# Side-chain substitutions in a minibinder against a LysR domain

The target is a LysR substrate-binding domain-containing protein from Streptosporangiaceae.

Target sequence: MPYAIAILAELSARHPAITVEIRSMNFVEQTYVLHRREVDAAFLRPPLPPGVRSLHLATGPRVACLPADDPLVARAPLTLAQLSDHVVVDVPIPELREWWDYWTVNPRPDGRPVRYGPMAGDMDALLSAVARGQAIAFLPAEARYDYTRRGVSYVDVTDLPLSTSALAWLTDHDHPPVTALIQAARAVLQRN

The site centers on the target strands spanning Ile18 to Ser24 and Asp40 to Leu44, flanked by helices and loops. A 64-residue minibinder meets it with its first and fourth strands, a helix and nearby loops.

Starting binder: MEEISPDQRLTLNAVEVNGVPTILLRLYRRDSDEPRRTYFLTDLRVLERFFSFGFAIRLRWPRR

Folding the sequences together gives this model.
């Protein structure tokens, strides 16, 4: 997640008395953790859930995640057209439909629907399905370095749209440490 | 450093160890107040690989 660690370091430098609790988050949890007030803020990838404010962090490329034995791995970089018949990992709940259709580019530029297959609620389940040759996925380019898995190869796709990352919090969240976090984030972004 | 699993909690605090600015990282099991592991870090970049796709944070001030 671009700038996230730098933002937490800036917050800690400005406010050493604040304890930062980090919680990992599966795909399903991102739909509700802010609204249930289980957390104060989240580093997310748009499209964002409704009712949040956000600060844009970065724009960057996406990559395809293929079985390592797929013949197309050797032909990278690819186009979306070369992937049109591949089965793509799906998400387990309808609340994620807009978010996941964004990441998979559904519908494709030619108007054809994505062929969804096995469901995954987290990154581990997603990578397992790909490693077993059951489906492909589309992820932020950082996944190439952050989510390594035996049997998985990451390949560039020339016509994948860029994606963004954001810091998000509830619109009406009145919590002074959240204000401190946002100020730390703006300071980091101003320097870059 | 151990693998960090999705069902663990992490806390970060700024501390000073012998005059050196340091980050105190604690790993907890979900629903436990006793840390399972404690680390003293002078560089947070080691955490970058655990937070690529998204994560959430809670922020706590000490009692007034």
């Amino acid at each position: 997640m671009p700038y996230a660690i730098a933002i937490l370091a800036e917050l800690s430098a400005r406010h050493p008395a604040i304890t930062v609790e980090i919680r990992s988050m599966n795909f399903v949890e991102q739909t509700y953790v802010l609204h249930r007030r289980e957390v104060d803020a989240a580093f997310l990838r748009p499209p964002l859930p409704p009712g949040v404010r956000s600060l844009h962090l970065a724009t960057g490329p996406r990559v395809a995640c293929l079985p390592a034995d797929d013949p197309l791995v050797a032909r990278a970089p690819l186009t979306l057209a070369q992937l049109s018949d591949h089965v793509v990992v799906d998400v387990p709940i309808p609340e994620l439909r807009e978010w996941w259709d964004y990441w998979t580019v559904n519908p494709r530029p030619d108007g054809r629907p994505v062929r969804y297959g096995p469901m995954a609620g987290d990154m581990d389940a997603l990578l397992s399905a790909v490693a077993r040759g059951q489906a492909i996925a589309f992820l932020p380019a950082e996944a190439r370095y952050d989510y390594t898995r035996r049997g998985v190869s990451y390949v560039d796709v020339t016509d994948l749209p860029l994606s963004t990352s954001a810091l998000a919090w509830l619109t009406d969240h009145d919590h002074p440490p959240v204000t401190a976090l946002i100020q730390a984030a703006r300071a980091v972004l101003q320097r870059n | 450093m151990e693998e960090i699993s999705p069902d663990q909690r992490l806390t970060l605090n700024a501390v000073e160890v012998n005059g050196v600015p340091t980050i105190l990282l604690r790993l907890y099991r979900r629903d436990s107040d006793e840390p399972r592991r404690t680390y003293f870090l002078t560089d947070l970049r080691v955490l970058e690989r655990f937070f690529s796709f998204g994560f959430a944070i809670r922020l706590r001030w000490p009692r007034r």

All structures here are models, and the effects on binding are computed estimates that no experiment has tested. Each trial alters the incumbent, the best binder so far, and is judged against it. Substituted residues belong to the binder, and the partners they contact belong to the target.

## Trial 1: valine in place of Leu12

Valine at position 12 is predicted to weaken affinity for the target. Like leucine, this first-strand residue makes a backbone hydrogen bond with Val20 and packs against Ile22. Elsewhere, binder Pro6 loses its hydrogen bond to Ser24. The shorter side chain may fill the space less well, though its own contacts do not show this. Leucine stays.

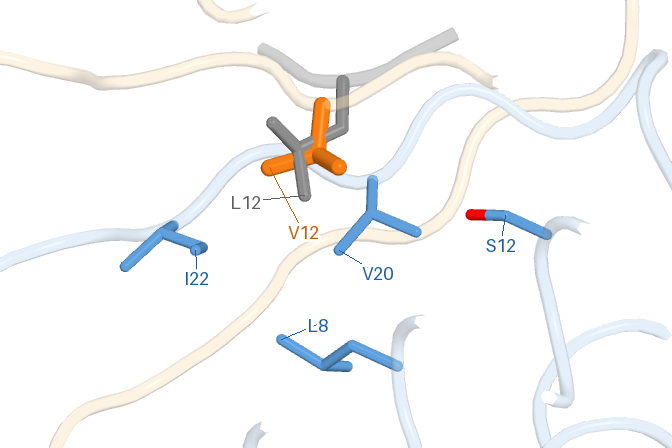
Valine in place of Leu12 near target Val20 and Ile22, with the old side chain gray, the new one orange and target residues blue. Each close-up shows one of several predicted models, with close polar atoms joined by dashes; a bond that most other predictions lack is treated as absent in the text.

## Trial 2: threonine in place of Ala56

With threonine at position 56, the binder may well bind more avidly in the prediction. This fourth-strand residue keeps its backbone bond with Arg23 and its contact with Val39, while trading Ala42 for Met25 and Val33. Threonine's branched side chain suits a strand and probably covers more of this nonpolar patch. The variant becomes the incumbent.

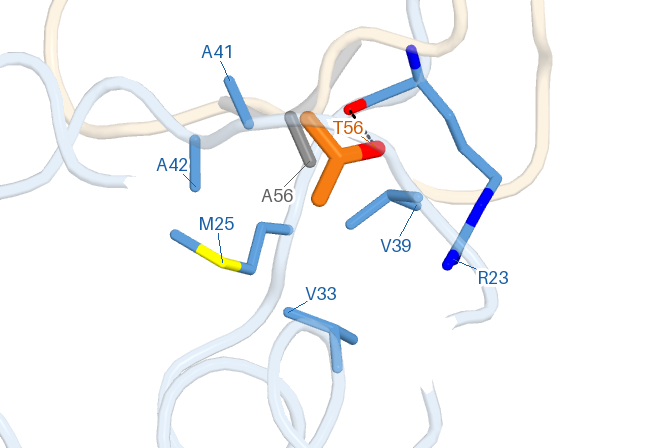
Threonine in place of Ala56, with target Met25, Val33 and Val39.

## Trial 3: isoleucine in place of Thr11, aspartate in place of Phe53, leucine in place of Ile57

The computed effect of this trio is favorable. Ile11 keeps Glu21 but leaves Thr19. Leu57 retains the backbone bonds to Asp40 and Ala41 and the packing on Leu8, Ile22 and Phe43, exchanging side-chain contact with Val20 and Ala41 for Leu181.

In the loop before the fourth strand, Asp53 touches only Tyr147, whereas phenylalanine also reached Phe27, Arg45, Trp99, Met123 and Pro140. The contacts do not readily explain the gain, and no single substitution can claim it. All three are carried forward.

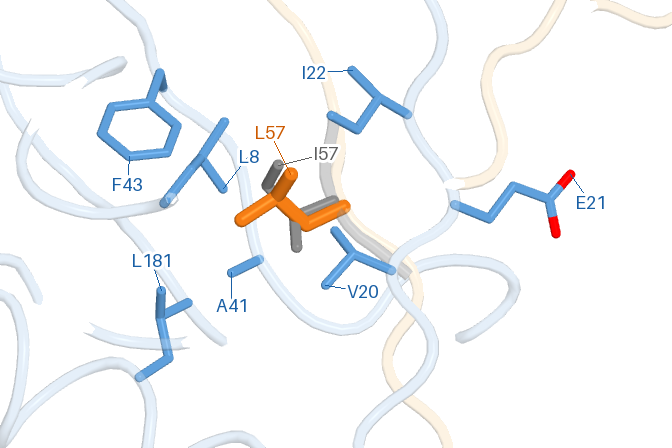
Leucine in place of Ile57, with target Leu8, Ile22, Phe43 and Leu181.

## Trial 4: glutamate in place of Arg45, histidine in place of Phe51, leucine in place of Asp53, tryptophan in place of Arg58

These substitutions sharply reduce predicted affinity, and no reliable bound arrangement emerges. In the incumbent, Phe51 lies against Ile5, Leu8 and Ile22, a greasy surface that may suit polar histidine poorly. Binder Arg45 only grazes Ile5, Asp53 touches Tyr147, and Arg58 pairs its backbone with Glu21. Any of the changes could contribute, and none is kept.

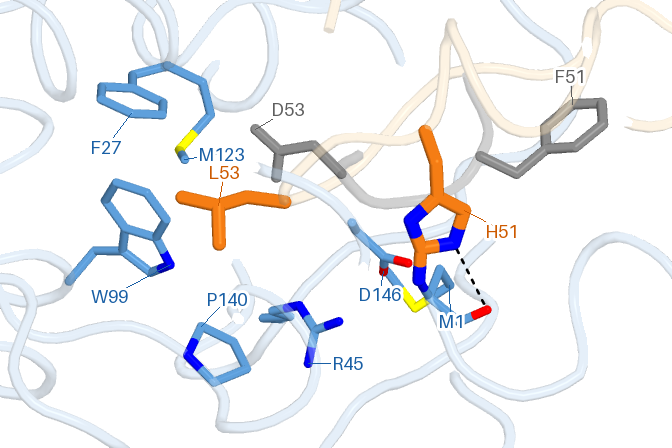
Leucine in place of Asp53 and histidine in place of Phe51, with target Met1, Phe27, Arg45 and Trp99.

## Trial 5: asparagine in place of Arg49, phenylalanine in place of Leu57, alanine in place of Leu59, glycine in place of Pro62

Predicted affinity is severely compromised, and the binder cannot be placed with confidence. Leu59 had nestled among Ile18, Val20, Pro177 and Leu181, a space alanine would leave largely empty, while phenylalanine may crowd the site of Leu57. Arg49 had only brushed the target, and Pro62 had rested on Ala17. The two leucine changes are plausible but unproven causes, and the incumbent stands.

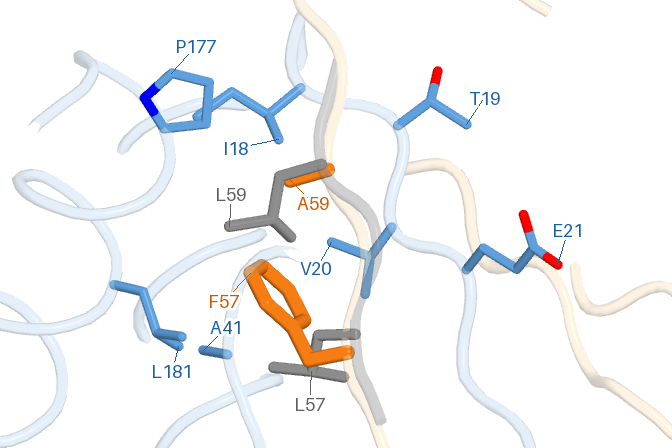
Phenylalanine in place of Leu57 and alanine in place of Leu59, with target Ile18, Val20, Pro177 and Leu181.

## Trial 6: valine in place of Ile23

Valine at position 23 weakens modeled affinity. This second-strand residue now packs against Ser12, which isoleucine hardly reached. However, binder Arg9 loses its salt bridge with Glu21, and Leu59 leaves Ile18. Trimming a side chain at the margin may disturb packing farther away, and isoleucine is retained.

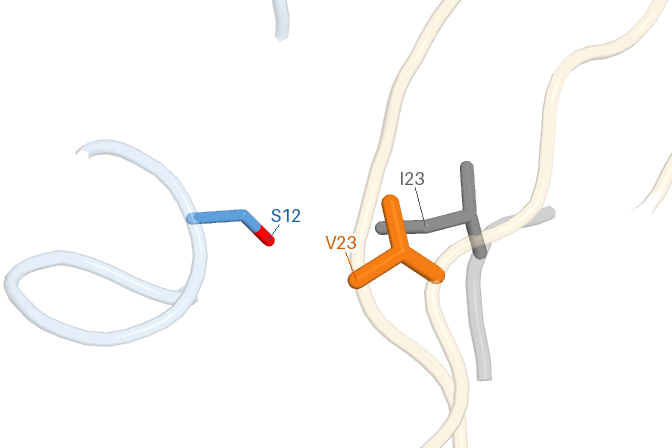
Valine in place of Ile23, beside target Ser12.

## Trial 7: glutamine in place of Arg9

With glutamine at position 9, the binder is expected to bind far less avidly. This first-strand residue still lies against Arg23, but being neutral it cannot form arginine's salt bridge with Glu21. Losing touch with Glu21 may matter, although one comparison cannot show that charge is the cause. Arginine stays.

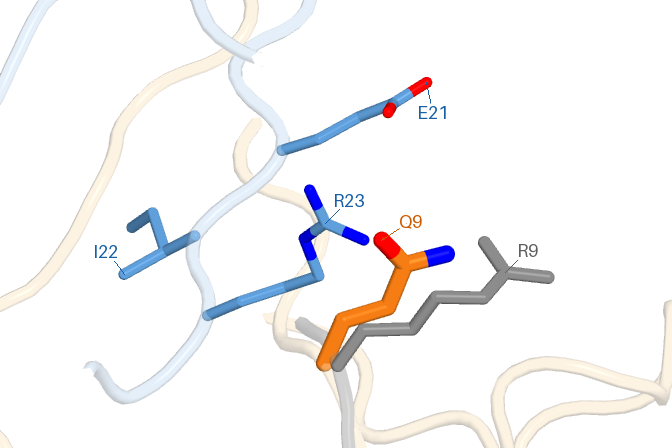
Glutamine in place of Arg9, with target Glu21 and Arg23.

## Trial 8: phenylalanine in place of Arg49, proline in place of Ser52, lysine in place of Gly54, tyrosine in place of Trp61

This set has essentially no computed effect on binding. Phe49 finds no lasting partner. Pro52 gives up serine's backbone bonds to Met1 and Arg45 and settles against Ser24. Lys54 exchanges a backbone bond with Met25 for a hydrogen bond to Gln30 and packing on target Leu44. Tyr61 keeps Ile18 and Pro177, swapping His15 for Pro176.

Gains and losses may cancel, even though the salt bridge from binder Arg9 also disappears. The incumbent is unchanged.

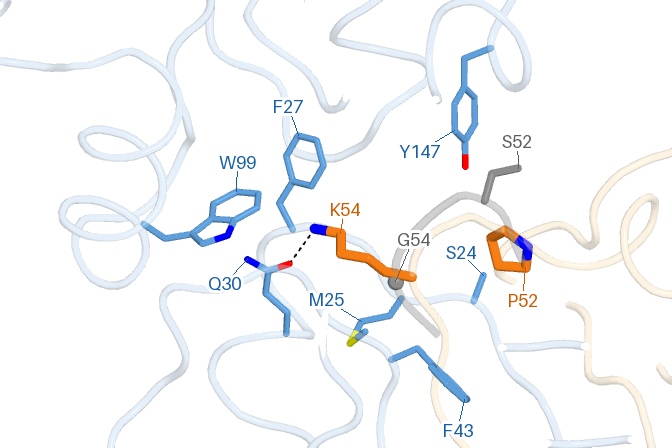
Lysine in place of Gly54 and proline in place of Ser52, with target Ser24, Met25 and Gln30.

## Trial 9: phenylalanine in place of Leu10, leucine in place of Ile11, asparagine in place of Asp53, tyrosine in place of Arg58

These substitutions greatly reduce predicted affinity, and the binder shifts on the target. Phe10 adds packing on Ile22, Leu11 adds Thr19, and Asn53 reaches Met25 and Phe27. Tyr58 pairs its backbone with Arg23 instead of Glu21 and spreads across Met25, Asn26, Gln30 and Val33.

The new partners suggest that the fourth strand has slipped out of register, which extra contacts may not repay. The set is dropped.

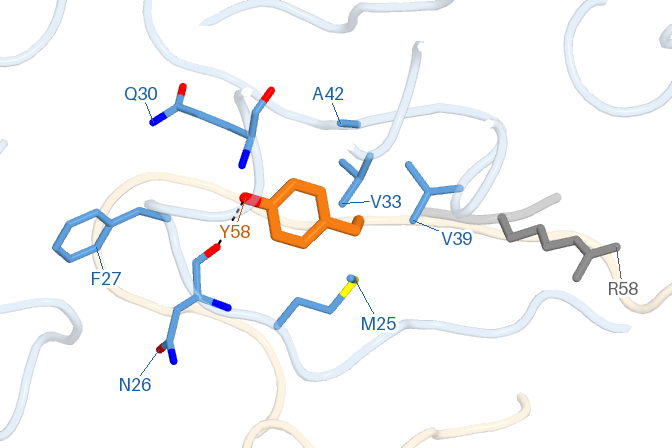
Tyrosine in place of Arg58 near target Met25, Asn26 and Gln30, with the old binder overlaid on the new pose.

## Trial 10: phenylalanine in place of Ile11

Predicted affinity is practically unaltered with phenylalanine at position 11. The ring lies against Glu21 just as isoleucine did, so the added bulk seems to find no further surface to bury. Isoleucine remains.

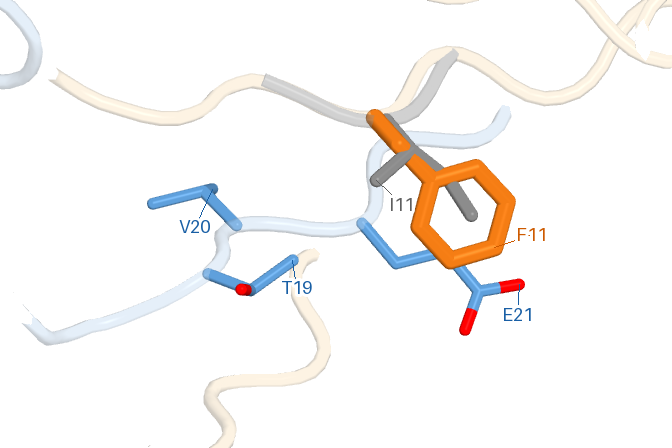
Phenylalanine in place of Ile11, with target Thr19, Val20 and Glu21.

## Trial 11: methionine in place of Leu12, leucine in place of Phe51, lysine in place of Arg58, threonine in place of Pro62

Together these changes improve modeled affinity. Flexible Met12 keeps the backbone bond with Val20 and packs on Leu8 and Val20 instead of Ile22. Leu51 only skims Ile5 and Ile22, while Lys58 preserves the backbone pairing with Glu21.

Proline at position 62 merely rested on Ala17, but threonine, with its backbone NH and hydroxyl, hydrogen-bonds to Ala17 and Thr19. This may extend the strand pairing, though its share of the gain is not isolated. The variant becomes the incumbent, despite losing the salt bridge from Arg9.

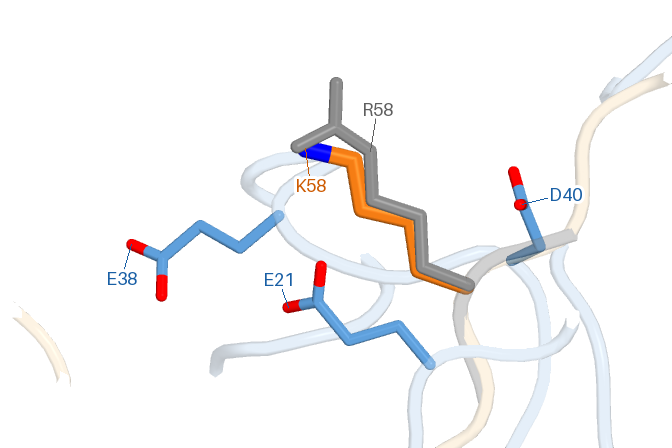
Lysine in place of Arg58, with target Glu21, Glu38 and Asp40.

## Trial 12: methionine in place of Ile4, alanine in place of Arg9, valine in place of Ile11, alanine in place of Arg45

With these substitutions, the binder is expected to bind much as before. Met4, in the opening loop, adds Ile22 to its contact with Arg23. Val11 loosens its hold on Glu21, and Ala45 stays marginal.

Ala9 touches Glu21 and Arg23, as arginine does in this incumbent. A positive charge here therefore appears dispensable in this setting, and charge alone may not explain the glutamine result. Nothing is carried forward.

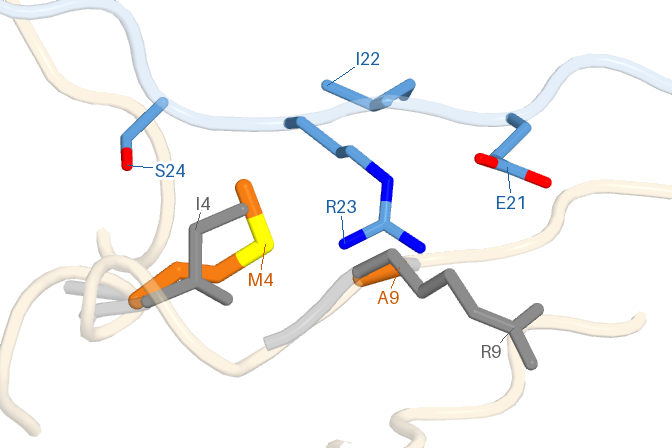
Methionine in place of Ile4 and alanine in place of Arg9, with target Glu21, Ile22 and Arg23.

## Trial 13: glutamine in place of Arg30, tyrosine in place of Leu47, glutamate in place of Lys58, phenylalanine in place of Leu59

The computed effect is strongly unfavorable, leaving no trustworthy model of the complex. Gln30 would ease binder Arg30's like-charge approach to Arg23, but Glu58 would bring a negative charge near Glu21. Larger rings may also fit poorly where Leu47 met Ile5 and where Leu59 sat among Ile18, Val20 and Pro177. These possibilities cannot be separated, and the incumbent holds.

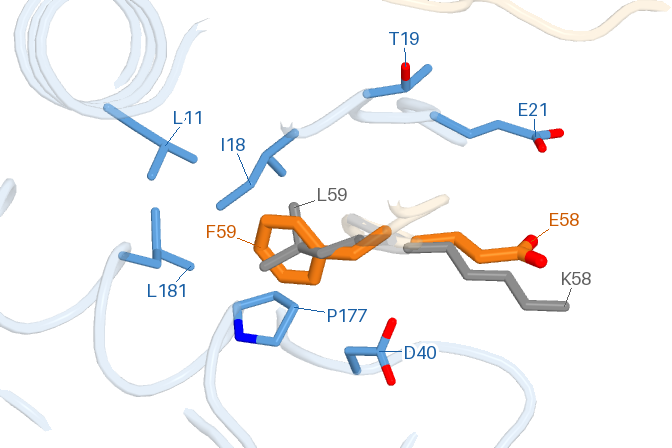
Phenylalanine in place of Leu59 and glutamate in place of Lys58, with target Ile18, Glu21, Asp40 and Pro177.

## Trial 14: arginine in place of Leu57

The arginine substitution drastically reduces predicted affinity, and the binder finds no dependable placement. Leucine packs against Leu8, Phe43 and Leu181 while its backbone bonds to Asp40 and Ala41. A long, charged side chain is probably too costly to bury there. Because this change comes alone, it points directly to position 57, which keeps its leucine.

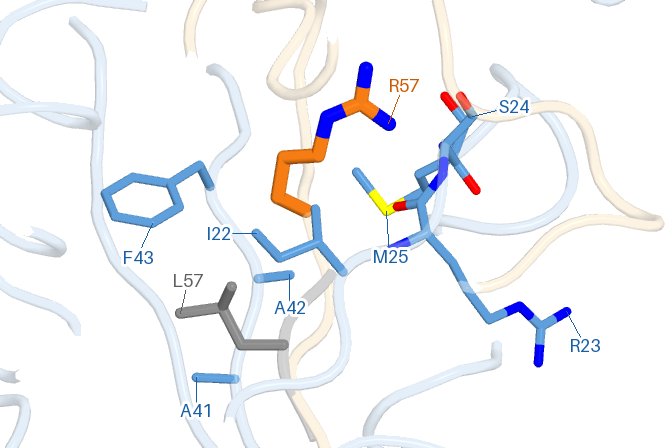
Arginine in place of Leu57 near target Ile22, Ala41 and Phe43, with the variant overlaid on the earlier pose.

## Trial 15: threonine in place of Ile4, tyrosine in place of Thr56, aspartate in place of Leu57, asparagine in place of Arg60

Predicted affinity is heavily compromised, and the bound position is uncertain. Asp57 would put a charge into the same nonpolar pocket, consistent with the arginine result. Tyrosine may also crowd the spot where Thr56 meets Met25 and Val39, and the contacts of Ile4 with Arg23 and Arg60 with Thr19 may suffer. None is adopted.

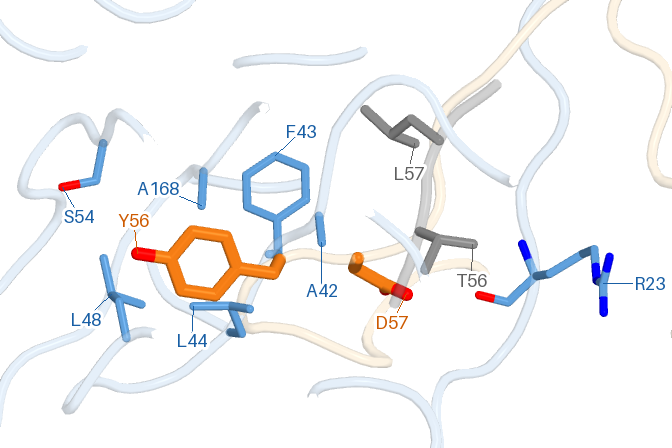
Tyrosine in place of Thr56 and aspartate in place of Leu57 near target Arg23, Ala42 and Phe43, with the variant overlaid on the earlier pose.

## Trial 16: lysine in place of Glu3, valine in place of Ile4, lysine in place of Arg9, histidine in place of Leu59

This combination weakens modeled affinity. Lys3 loses glutamate's hydrogen bond to Tyr147, and Val4 slips off Arg23. Lys9 restores a salt bridge with Glu21 but sits near the like charge of Arg23. His59 gains a side-chain hydrogen bond to Asp40 while losing Val20, Val178 and the backbone bond to His175. The new polar links may not compensate for these losses, and the incumbent stays.

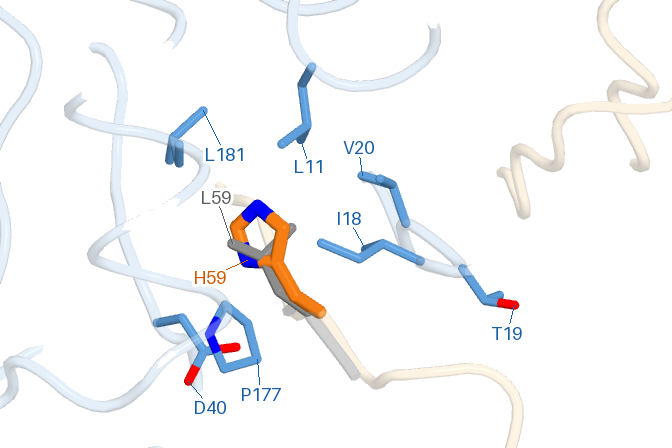
Histidine in place of Leu59, with target Ile18, Val20, Asp40 and Leu181.

## Trial 17: threonine in place of Ser5, glutamine in place of Pro6, proline in place of Leu44, methionine in place of Gly54

With these changes, the binder may well bind more avidly, according to the models. Thr5 skims Ser24 as serine did, and Gln6 reaches Asn26 where proline had no steady partner. In the helix, Pro44 keeps Ala9 but releases Ile5 and Leu8.

Met54 preserves glycine's backbone bond with Met25 and adds packing against target Met25, Phe27, Leu44 and Trp99. Filling this hydrophobic hollow is a plausible source of the gain, although it is not tested alone. All four substitutions are kept.

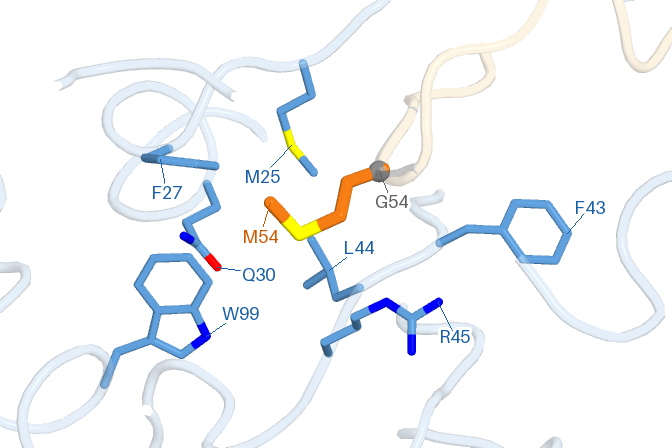
Methionine in place of Gly54, with target Met25, Phe27, Leu44 and Trp99.

## The resulting binder

The best design combines trials 2, 3, 11 and 17. It has a confidently modeled interface and is predicted to bind far better than the starting binder.

Final binder: MEEITQDQRLIMNAVEVNGVPTILLRLYRRDSDEPRRTYFLTDPRVLERFLSDMFTLKLRWTRR

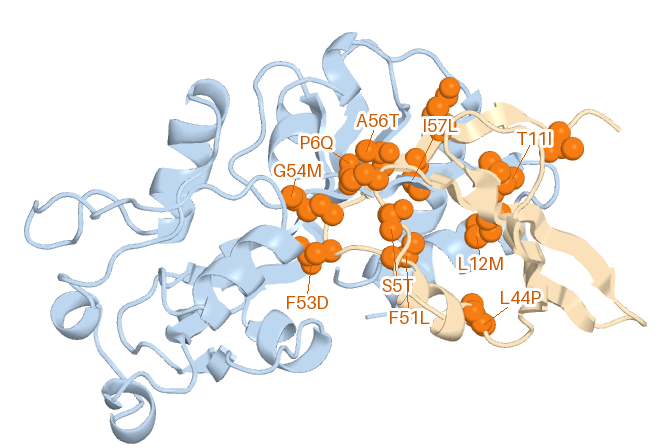
The whole final complex, with the target pale blue, the binder pale orange and side chains that differ from the start as orange spheres.

## What this target wants from a binder

The predictions favor a binder that keeps its strands in register: binder positions 10 and 12 pair with target Ile22 and Val20, while positions 54 to 62 run between target Ala17 to Met25 and Asp40 to Phe43.

On that framework, the models favor medium-sized aliphatic side chains at binder positions 57 and 59, with leucine in both, beside the unvaried Phe55. Threonine at 56 is the one gain shown in isolation. Methionine at 12 and 54, lysine at 58 and a hydrogen-bonding threonine at 62 belong to favored combinations. Position 11 tolerates extra bulk without evident benefit.

The predictions argue against charge at 57, valine at 12 or 23, and glutamine at 9. Less directly, they discourage replacing Leu59 or putting an aromatic ring at 58. Added contacts seem worthwhile only when the strand pairing and hydrophobic core remain in place.